Interviewer: A loop tryptophan marks this site on the target, an ASCH domain-containing protein from Streptomyces.

The target sequence is: MKALTIRQPWADAIIHQTKRTENRTWKTTYRGPVLIHAGAAHDPQAAIYGPRPDIRSAILAIASITDCHYSDDGQCCGPWGNEHTYHWTLANVTPLPTPVPCKGRLGLWTPSDDVTTRATQQTEGNPR

The starting minibinder is: QPNYVFLPFPNIKKVKEKLQSPKIKKLVIDLLVKNSTARSRAAYEKMSPEELVKAIAEAVRGAKDPDKLMLEIKKALKAPQ

A model of the two together, with the target as the first chain:
């Protein structure tokens, strides 16, 4: 199963708010299940109000990548889509009760079998 | 659930610069007054850009449609200065 590393607080915006568009300068043809991984870094340009998210370097959720398209004006996908970027559409976001610690990698990457199993076992009745 | 809100602004420094424009500040304050009863217009008008970003987050947290409000504020921030 693929994973996607996302800086905080944007990973938590997927888990706890309505973010379903990930912004990337590169496109993908991948469609299917993806592990949402919180990276080691926090985005220093992000506006956050309240306690800063503490969970880093961990898988937080399972989701699906259902679309990838370029957007000039950023208005096609609600408030979370940026201008002049590829919009990766996420669906079926299922938070893990217990985050799975692991280091992130660039792009779409494949975690170890151990990490993947620890994530997928938490969502009982995993798709075959 | 965490007791915080994230705003869909990829560059907070640029947002603060935009809020120095009287026209953009007025558009944002119009949206805040329309979508929140937490503060008066006069209170928003006295705020610095830093304080206004916090006020935006406060309004989004309490909004009936947070995504609509966030999108409207993003549009206001793109207005000509």
């Amino acid at each position: 199963m693929k994973a996607l590393t996302i800086r905080q607080p944007w990973a938590d915006a997927i888990i706890h708010q309505t973010k379903r568009t990930e912004n990337r300068t590169w496109k993908t043809t991948y469609r299917g299940p993806v592990l949402i991984h919180a990276g080691a870094a926090h985005d220093p340009q992000a506006a956050i109000y309240g306690p800063r998210p503490d969970i880093r370097s961990a898988i937080l959720a399972i989701a699906s990548i259902t679309d990838c398209h370029y957007s000039d004006d950023g208005q096609c996908c609600g408030p979370w889509g940026n201008e002049h970027t590829y919009h990766w559409t996420l669906a079926n976001v299922t938070p893990l009760p217990t985050p799975v610690p692991c280091k992130g990698r660039l792009g779409l990457w494949t975690p170890s079998d151990d990490v993947t199993t620890r994530a997928t076992q938490q969502t009982e009745g995993n798709p075959r | 659930q965490p007791n915080y809100v994230f705003l869909p602004f990829p560059n907070i420094k640029k947002v603060k610069e935009k809020l120095q424009s009287p026209k953009i500040k007025k558009l944002v304050i119009d949206l805040l007054v329309k979508n929140s009863t937490a503060r008066s217009r006069a209170a928003y008008e006295k705020m610095s850009p830093e304080e206004l970003v916090k006020a935006i987050a406060e309004a989004v947290r309490g909004a009936k449609d947070p995504d609509k409000l966030m999108l409207e504020i993003k549009k206001a921030l793109k207005a000509p200065q």

How do they meet?

Designer: An early binder loop pairs backbones with target Ala47 and Tyr49, while a binder helix lies against target Pro79 and Trp80. Every structure and binding outcome here is computed, not measured.

Interviewer: Good or bad for binding: aspartate in place of the binder's Phe6, with leucine in place of Pro8?

Designer: Very bad, as predicted. Phe6 rests against target Pro9, Ala13 and Ile48, and Pro8 against target Pro79 and Trp80. The variant cannot be placed reliably. A charge may suit that largely nonpolar patch poorly, but either substitution could be responsible.

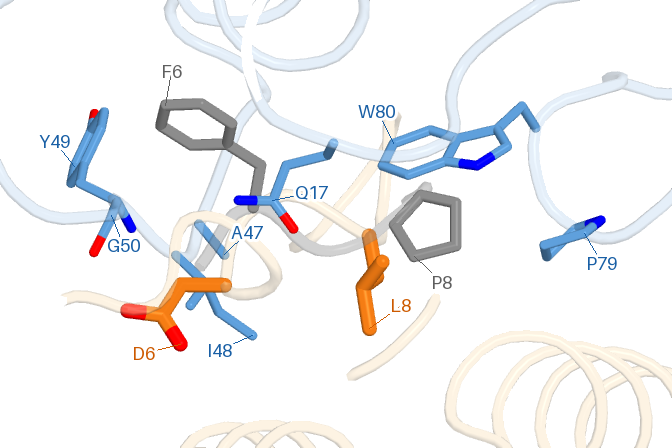
Aspartate and leucine in place of Phe6 and Pro8, with old side chains gray, new ones orange, and target residues, including Ile48 and Trp80, blue. Here and below, any dashes link polar atoms that lie close in one sampled model; the text goes by what most predictions agree on, which may be fewer bonds.

Interviewer: How does binding shift, if at all, with just threonine in place of Pro8?

Designer: Predicted binding shifts downward. Threonine loses the packing on target Pro79 and Trp80 and only grazes Trp10, suggesting that proline's rigid ring fits better.

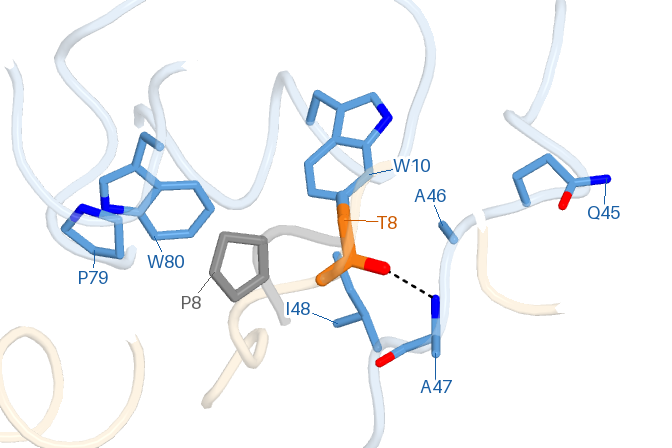
Threonine in place of Pro8, near target Trp10, Pro79 and Trp80.

Interviewer: What is the expected affinity change for aspartate in place of Lys13, with phenylalanine in place of Leu71?

Designer: A predicted increase, and both carry forward. Aspartate hydrogen-bonds to target Gln45, which lysine hardly reached. Phenylalanine keeps leucine's contacts with target Gly78 and Pro79 and adds Gln75. Either could supply the gain.

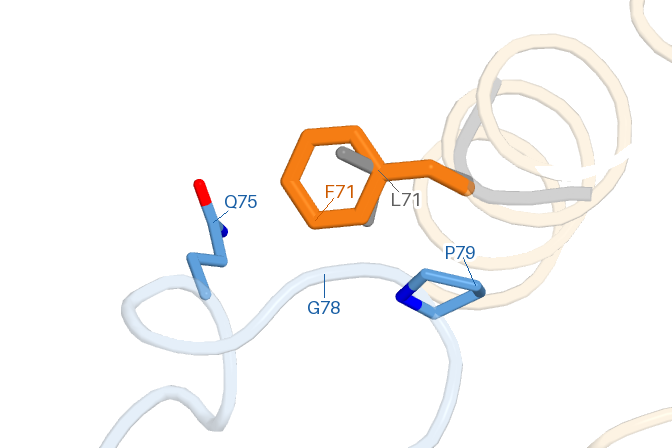
Phenylalanine in place of Leu71, near target Gln75, Gly78 and Pro79.

Interviewer: Good or bad: valine in place of Ile12, with lysine in place of Arg61?

Designer: Neither, by prediction, so the best design so far stands. Valine still lies against target Gln45 and Ala47, though with less hydrogen bonding to Gln45. Arginine only brushed target Tyr49, and lysine makes no lasting contact.

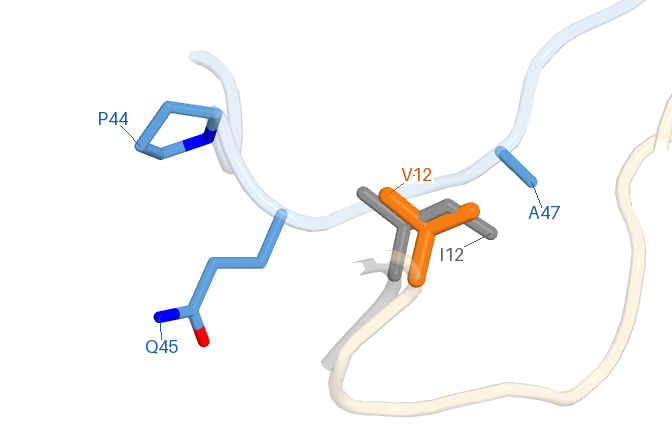
Valine in place of Ile12, near target Gln45 and Ala47.

Interviewer: Does binding shift with histidine in place of Phe9?

Designer: It is predicted to fall sharply. Both rings scarcely reach the target, so direct contacts don't explain it. Binder Ile12 and Lys74 lose hydrogen bonds, hinting that phenylalanine supports the binder's shape.

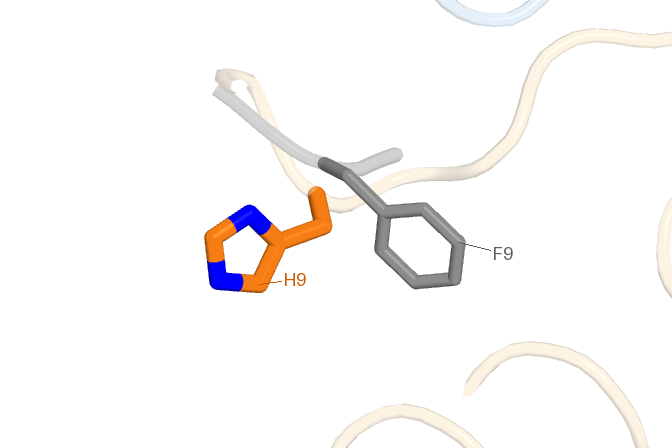
Histidine in place of the binder's Phe9.

Interviewer: What change is expected from methionine in place of Ile12, with tyrosine in place of Phe71?

Designer: None to speak of, and neither is kept. Methionine reproduces isoleucine's contacts. Tyrosine adds a hydrogen bond to the backbone of target Gln75, without evident benefit to the pair.

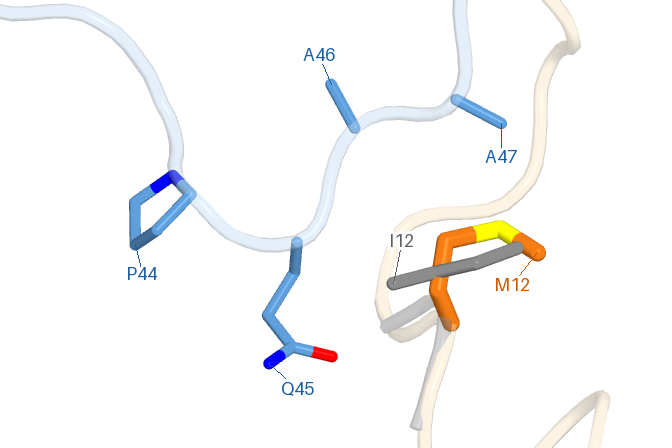
Methionine in place of Ile12, near target Gln45 and Ala47.

Interviewer: Good or bad: methionine in place of Tyr4, with leucine in place of Lys74?

Designer: Very bad, in the model. Position 4 loses its packing on target His16, Gly50 and Pro51. Leucine touches target Pro79 but cannot replace lysine's hydrogen bonds to Asn82 and the backbones of Pro79 and Gly81. Both losses may matter.

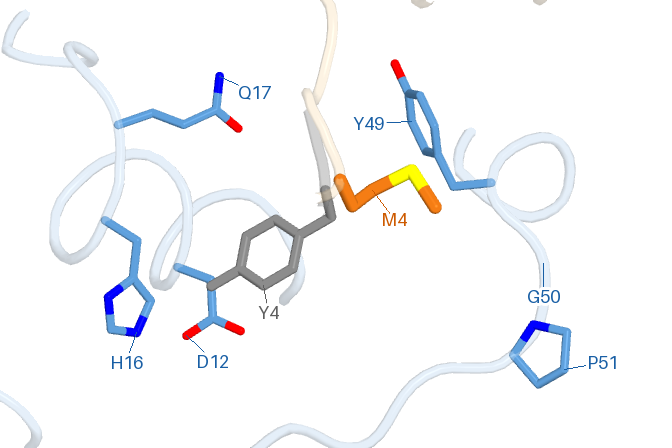
Methionine in place of Tyr4, near target His16, Gly50 and Pro51.

Interviewer: How does binding respond to glutamine in place of Ile12, with leucine in place of Val53?

Designer: Modelled binding shifts upward, making this the best design so far. Glutamine keeps isoleucine's contacts and adds hydrogen bonds to the backbones of target Pro44 and Ala46. Position 53 only skims the target before and after, so the amide is the likelier cause, though it isn't isolated.

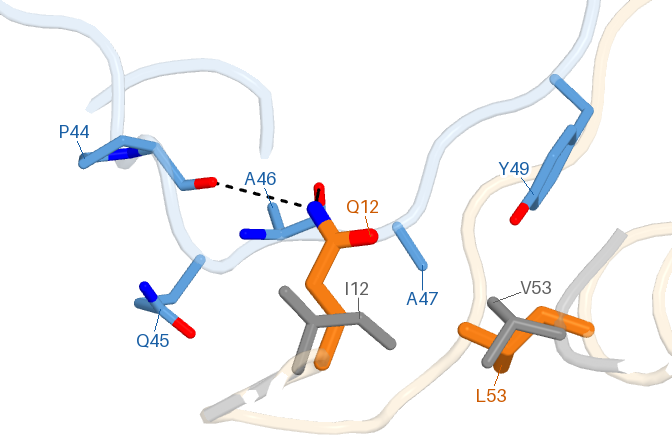
Glutamine and leucine in place of Ile12 and Val53, near target Pro44, Ala46 and Tyr49.

Interviewer: What is expected of methionine in place of Tyr4, with glutamate in place of Pro8?

Designer: A large decrease in predicted affinity. Methionine retains most of tyrosine's packing. Glutamate forms a salt bridge with target Lys19 and a hydrogen bond to Asn23, but leaves Pro79, while binder Gln12 loses contacts. The binder loop may be pulled out of position.

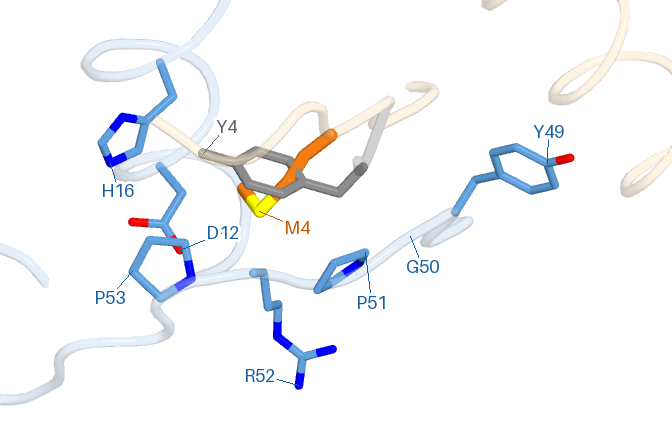
Methionine in place of Tyr4, near target His16, Pro51 and Arg52.

Interviewer: Good or bad: isoleucine in place of Tyr4?

Designer: Neither, as computed, so tyrosine stays. Isoleucine trades a broad contact spanning target His16 and Gly50 through Pro53 for Ile48 and Pro51. An aromatic ring seems optional here.

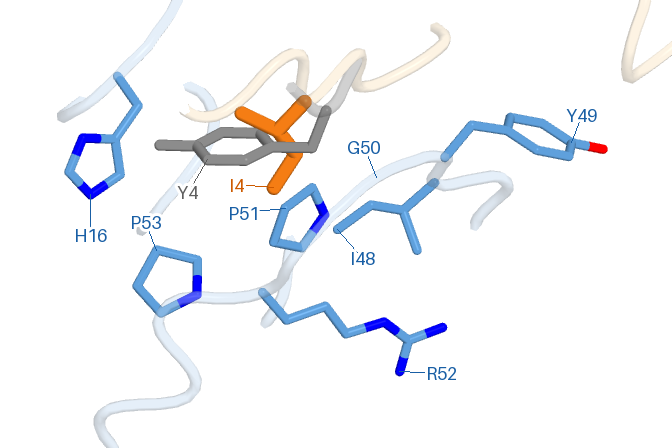
Isoleucine in place of Tyr4, near target Ile48 and Pro51.

Interviewer: Does binding move with histidine in place of Leu7 and glutamate in place of Lys75?

Designer: It drops steeply in the prediction. Histidine keeps the backbone pairing with target Ala47 but loses leucine's packing on Tyr49. Glutamate gains a hydrogen bond to target Gln75. The lost nonpolar contact is a plausible cause, though unproven.

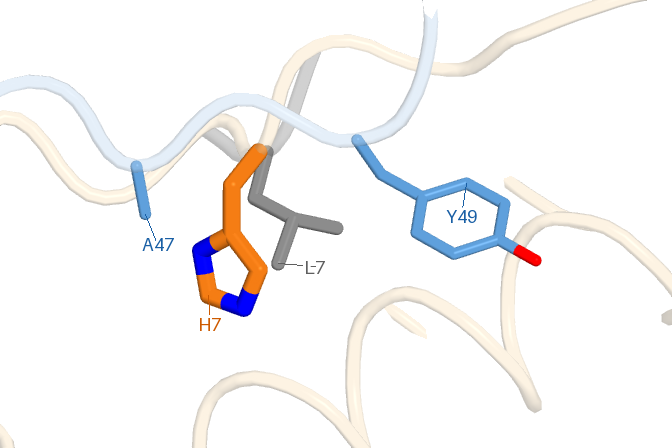
Histidine in place of Leu7, near target Ala47 and Tyr49.

Interviewer: What affinity change is expected with threonine in place of both Lys75 and Lys78?

Designer: Essentially none, and the lysines stay. Position 75 remains marginal. Lys78's salt bridge with target Glu83 and hydrogen bond to the Asp73 backbone disappear, so they look dispensable, perhaps because water competes for them.

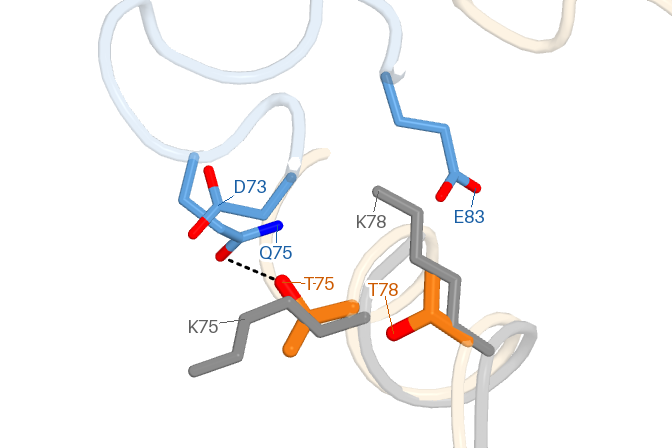
Threonines in place of Lys75 and Lys78, near target Asp73, Gln75 and Glu83.

Interviewer: Good or bad: methionine in place of Asp67, with threonine in place of Lys75?

Designer: Bad for predicted binding. Methionine lies against target Pro79 and Trp80 but gives up aspartate's hydrogen bond to Thr18. Position 75 still hardly touches the target, so suspicion falls on that lost bond.

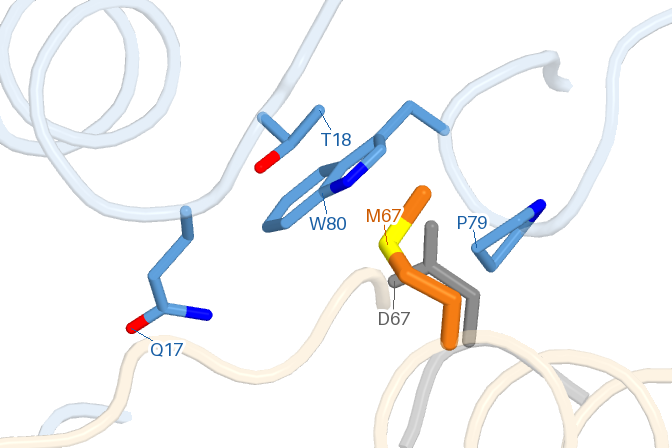
Methionine in place of Asp67, near target Thr18, Pro79 and Trp80.

Interviewer: How does binding shift, if at all, with isoleucine in place of Phe6?

Designer: Upward, by prediction, and it carries forward. Isoleucine keeps the contacts with target Pro9, Asp12, Ala13, Gln17 and Ile48, and adds Trp10 and Trp80. Its branched shape probably fits this pocket better than a flat ring.

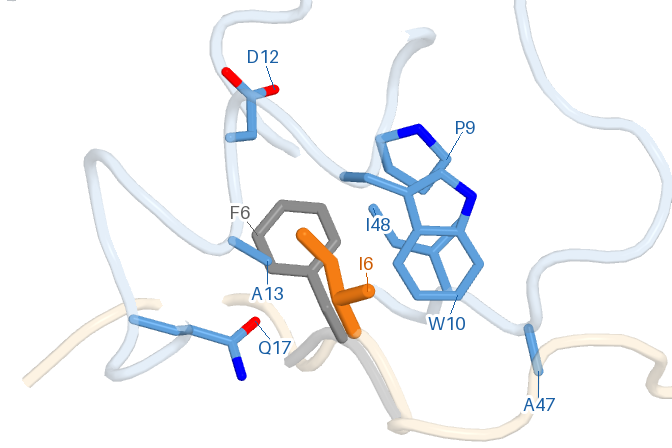
Isoleucine in place of Phe6, near target Pro9, Trp10 and Ile48.

Interviewer: What is expected from valine in place of Asn3, with leucine in place of Ile6?

Designer: No real change in computed affinity, so neither is adopted. Valine settles against target Pro51, which asparagine only grazed. Leucine loses packing on target Asp12, Ala13 and Gln17 but still reaches both tryptophans, which may suffice.

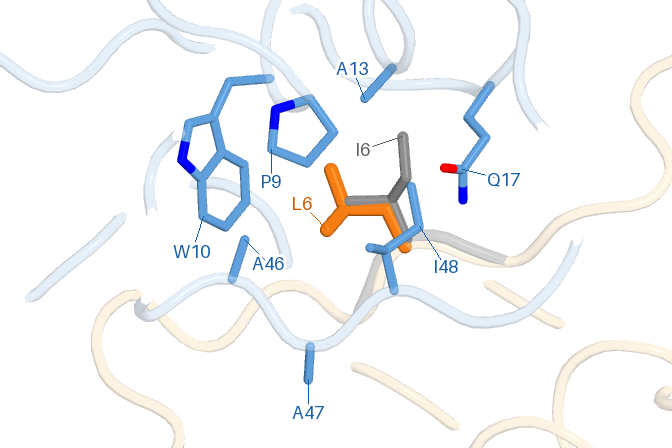
Leucine in place of Ile6, near target Pro9, Trp10 and Ile48.

Interviewer: Good or bad: tryptophan in place of Tyr4, with phenylalanine in place of Pro8?

Designer: Very bad, the model predicts. Tryptophan spreads further and hydrogen-bonds to the backbone of target Pro51, and phenylalanine keeps proline's partners. However, binder Ile6 loses target Trp80, and binder Lys74 loses target Asn82. The added bulk may unsettle these contacts.

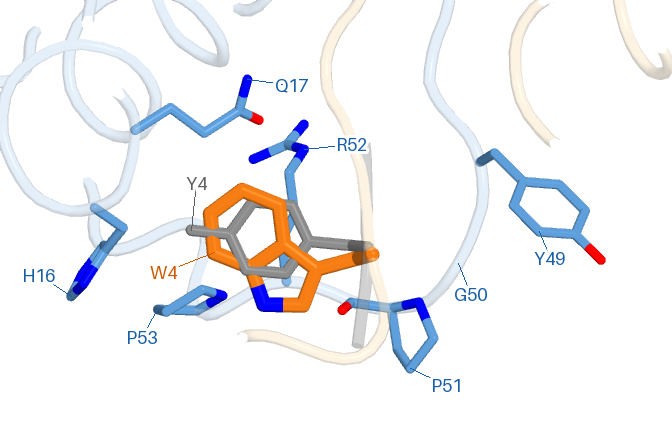
Tryptophan in place of Tyr4, near target His16, Gln17 and Pro51.

Interviewer: Does binding shift with glutamine in place of Met70?

Designer: Predicted binding doesn't shift, and methionine stays. Glutamine keeps target Pro79 and loses Trp80, so that contact appears to matter little from this position.

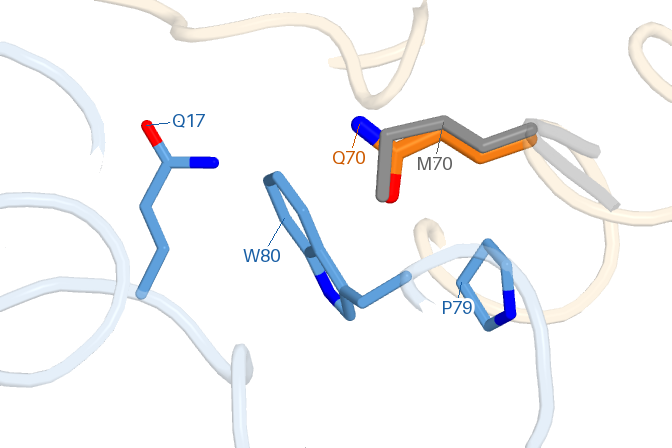
Glutamine in place of Met70, near target Pro79 and Trp80.

Interviewer: Which design is best overall?

Designer: The one with Ile6, Gln12, Asp13, Leu53 and Phe71. It has a confidently modelled interface and is predicted to bind far better than the start.

Its sequence is: QPNYVILPFPNQDKVKEKLQSPKIKKLVIDLLVKNSTARSRAAYEKMSPEELLKAIAEAVRGAKDPDKLMFEIKKALKAPQ

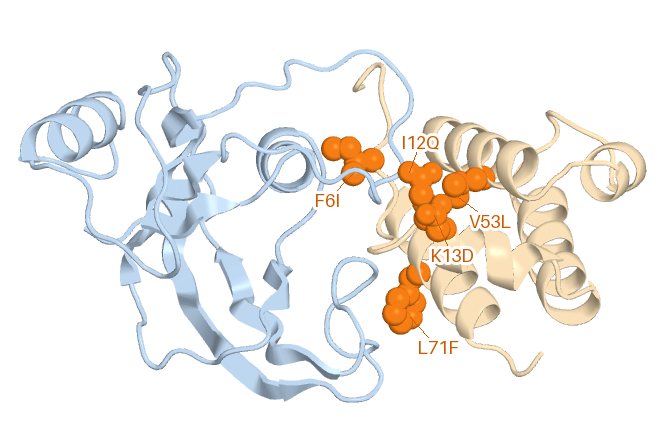
The final complex, with the target pale blue, the binder pale orange and substituted side chains as orange spheres.

Interviewer: What does this target want from a binder?

Designer: The predictions favor a loop whose Val5 and Leu7 pair backbones with target Tyr49 and Ala47. That loop does best with a branched nonpolar side chain at 6, proline at 8 against target Pro79 and Trp80, and phenylalanine at 9. With less certainty, since these changed in pairs, they favor hydrogen-bonding side chains at 12 and 13 around target Gln45, an aromatic ring at 71, and keeping Leu7, Asp67 and Lys74.

Binder positions 4, 70, 75 and 78 tolerate some change. The predictions argue against replacing Pro8 or putting histidine at 9, and probably against a charge at 6 or histidine at 7.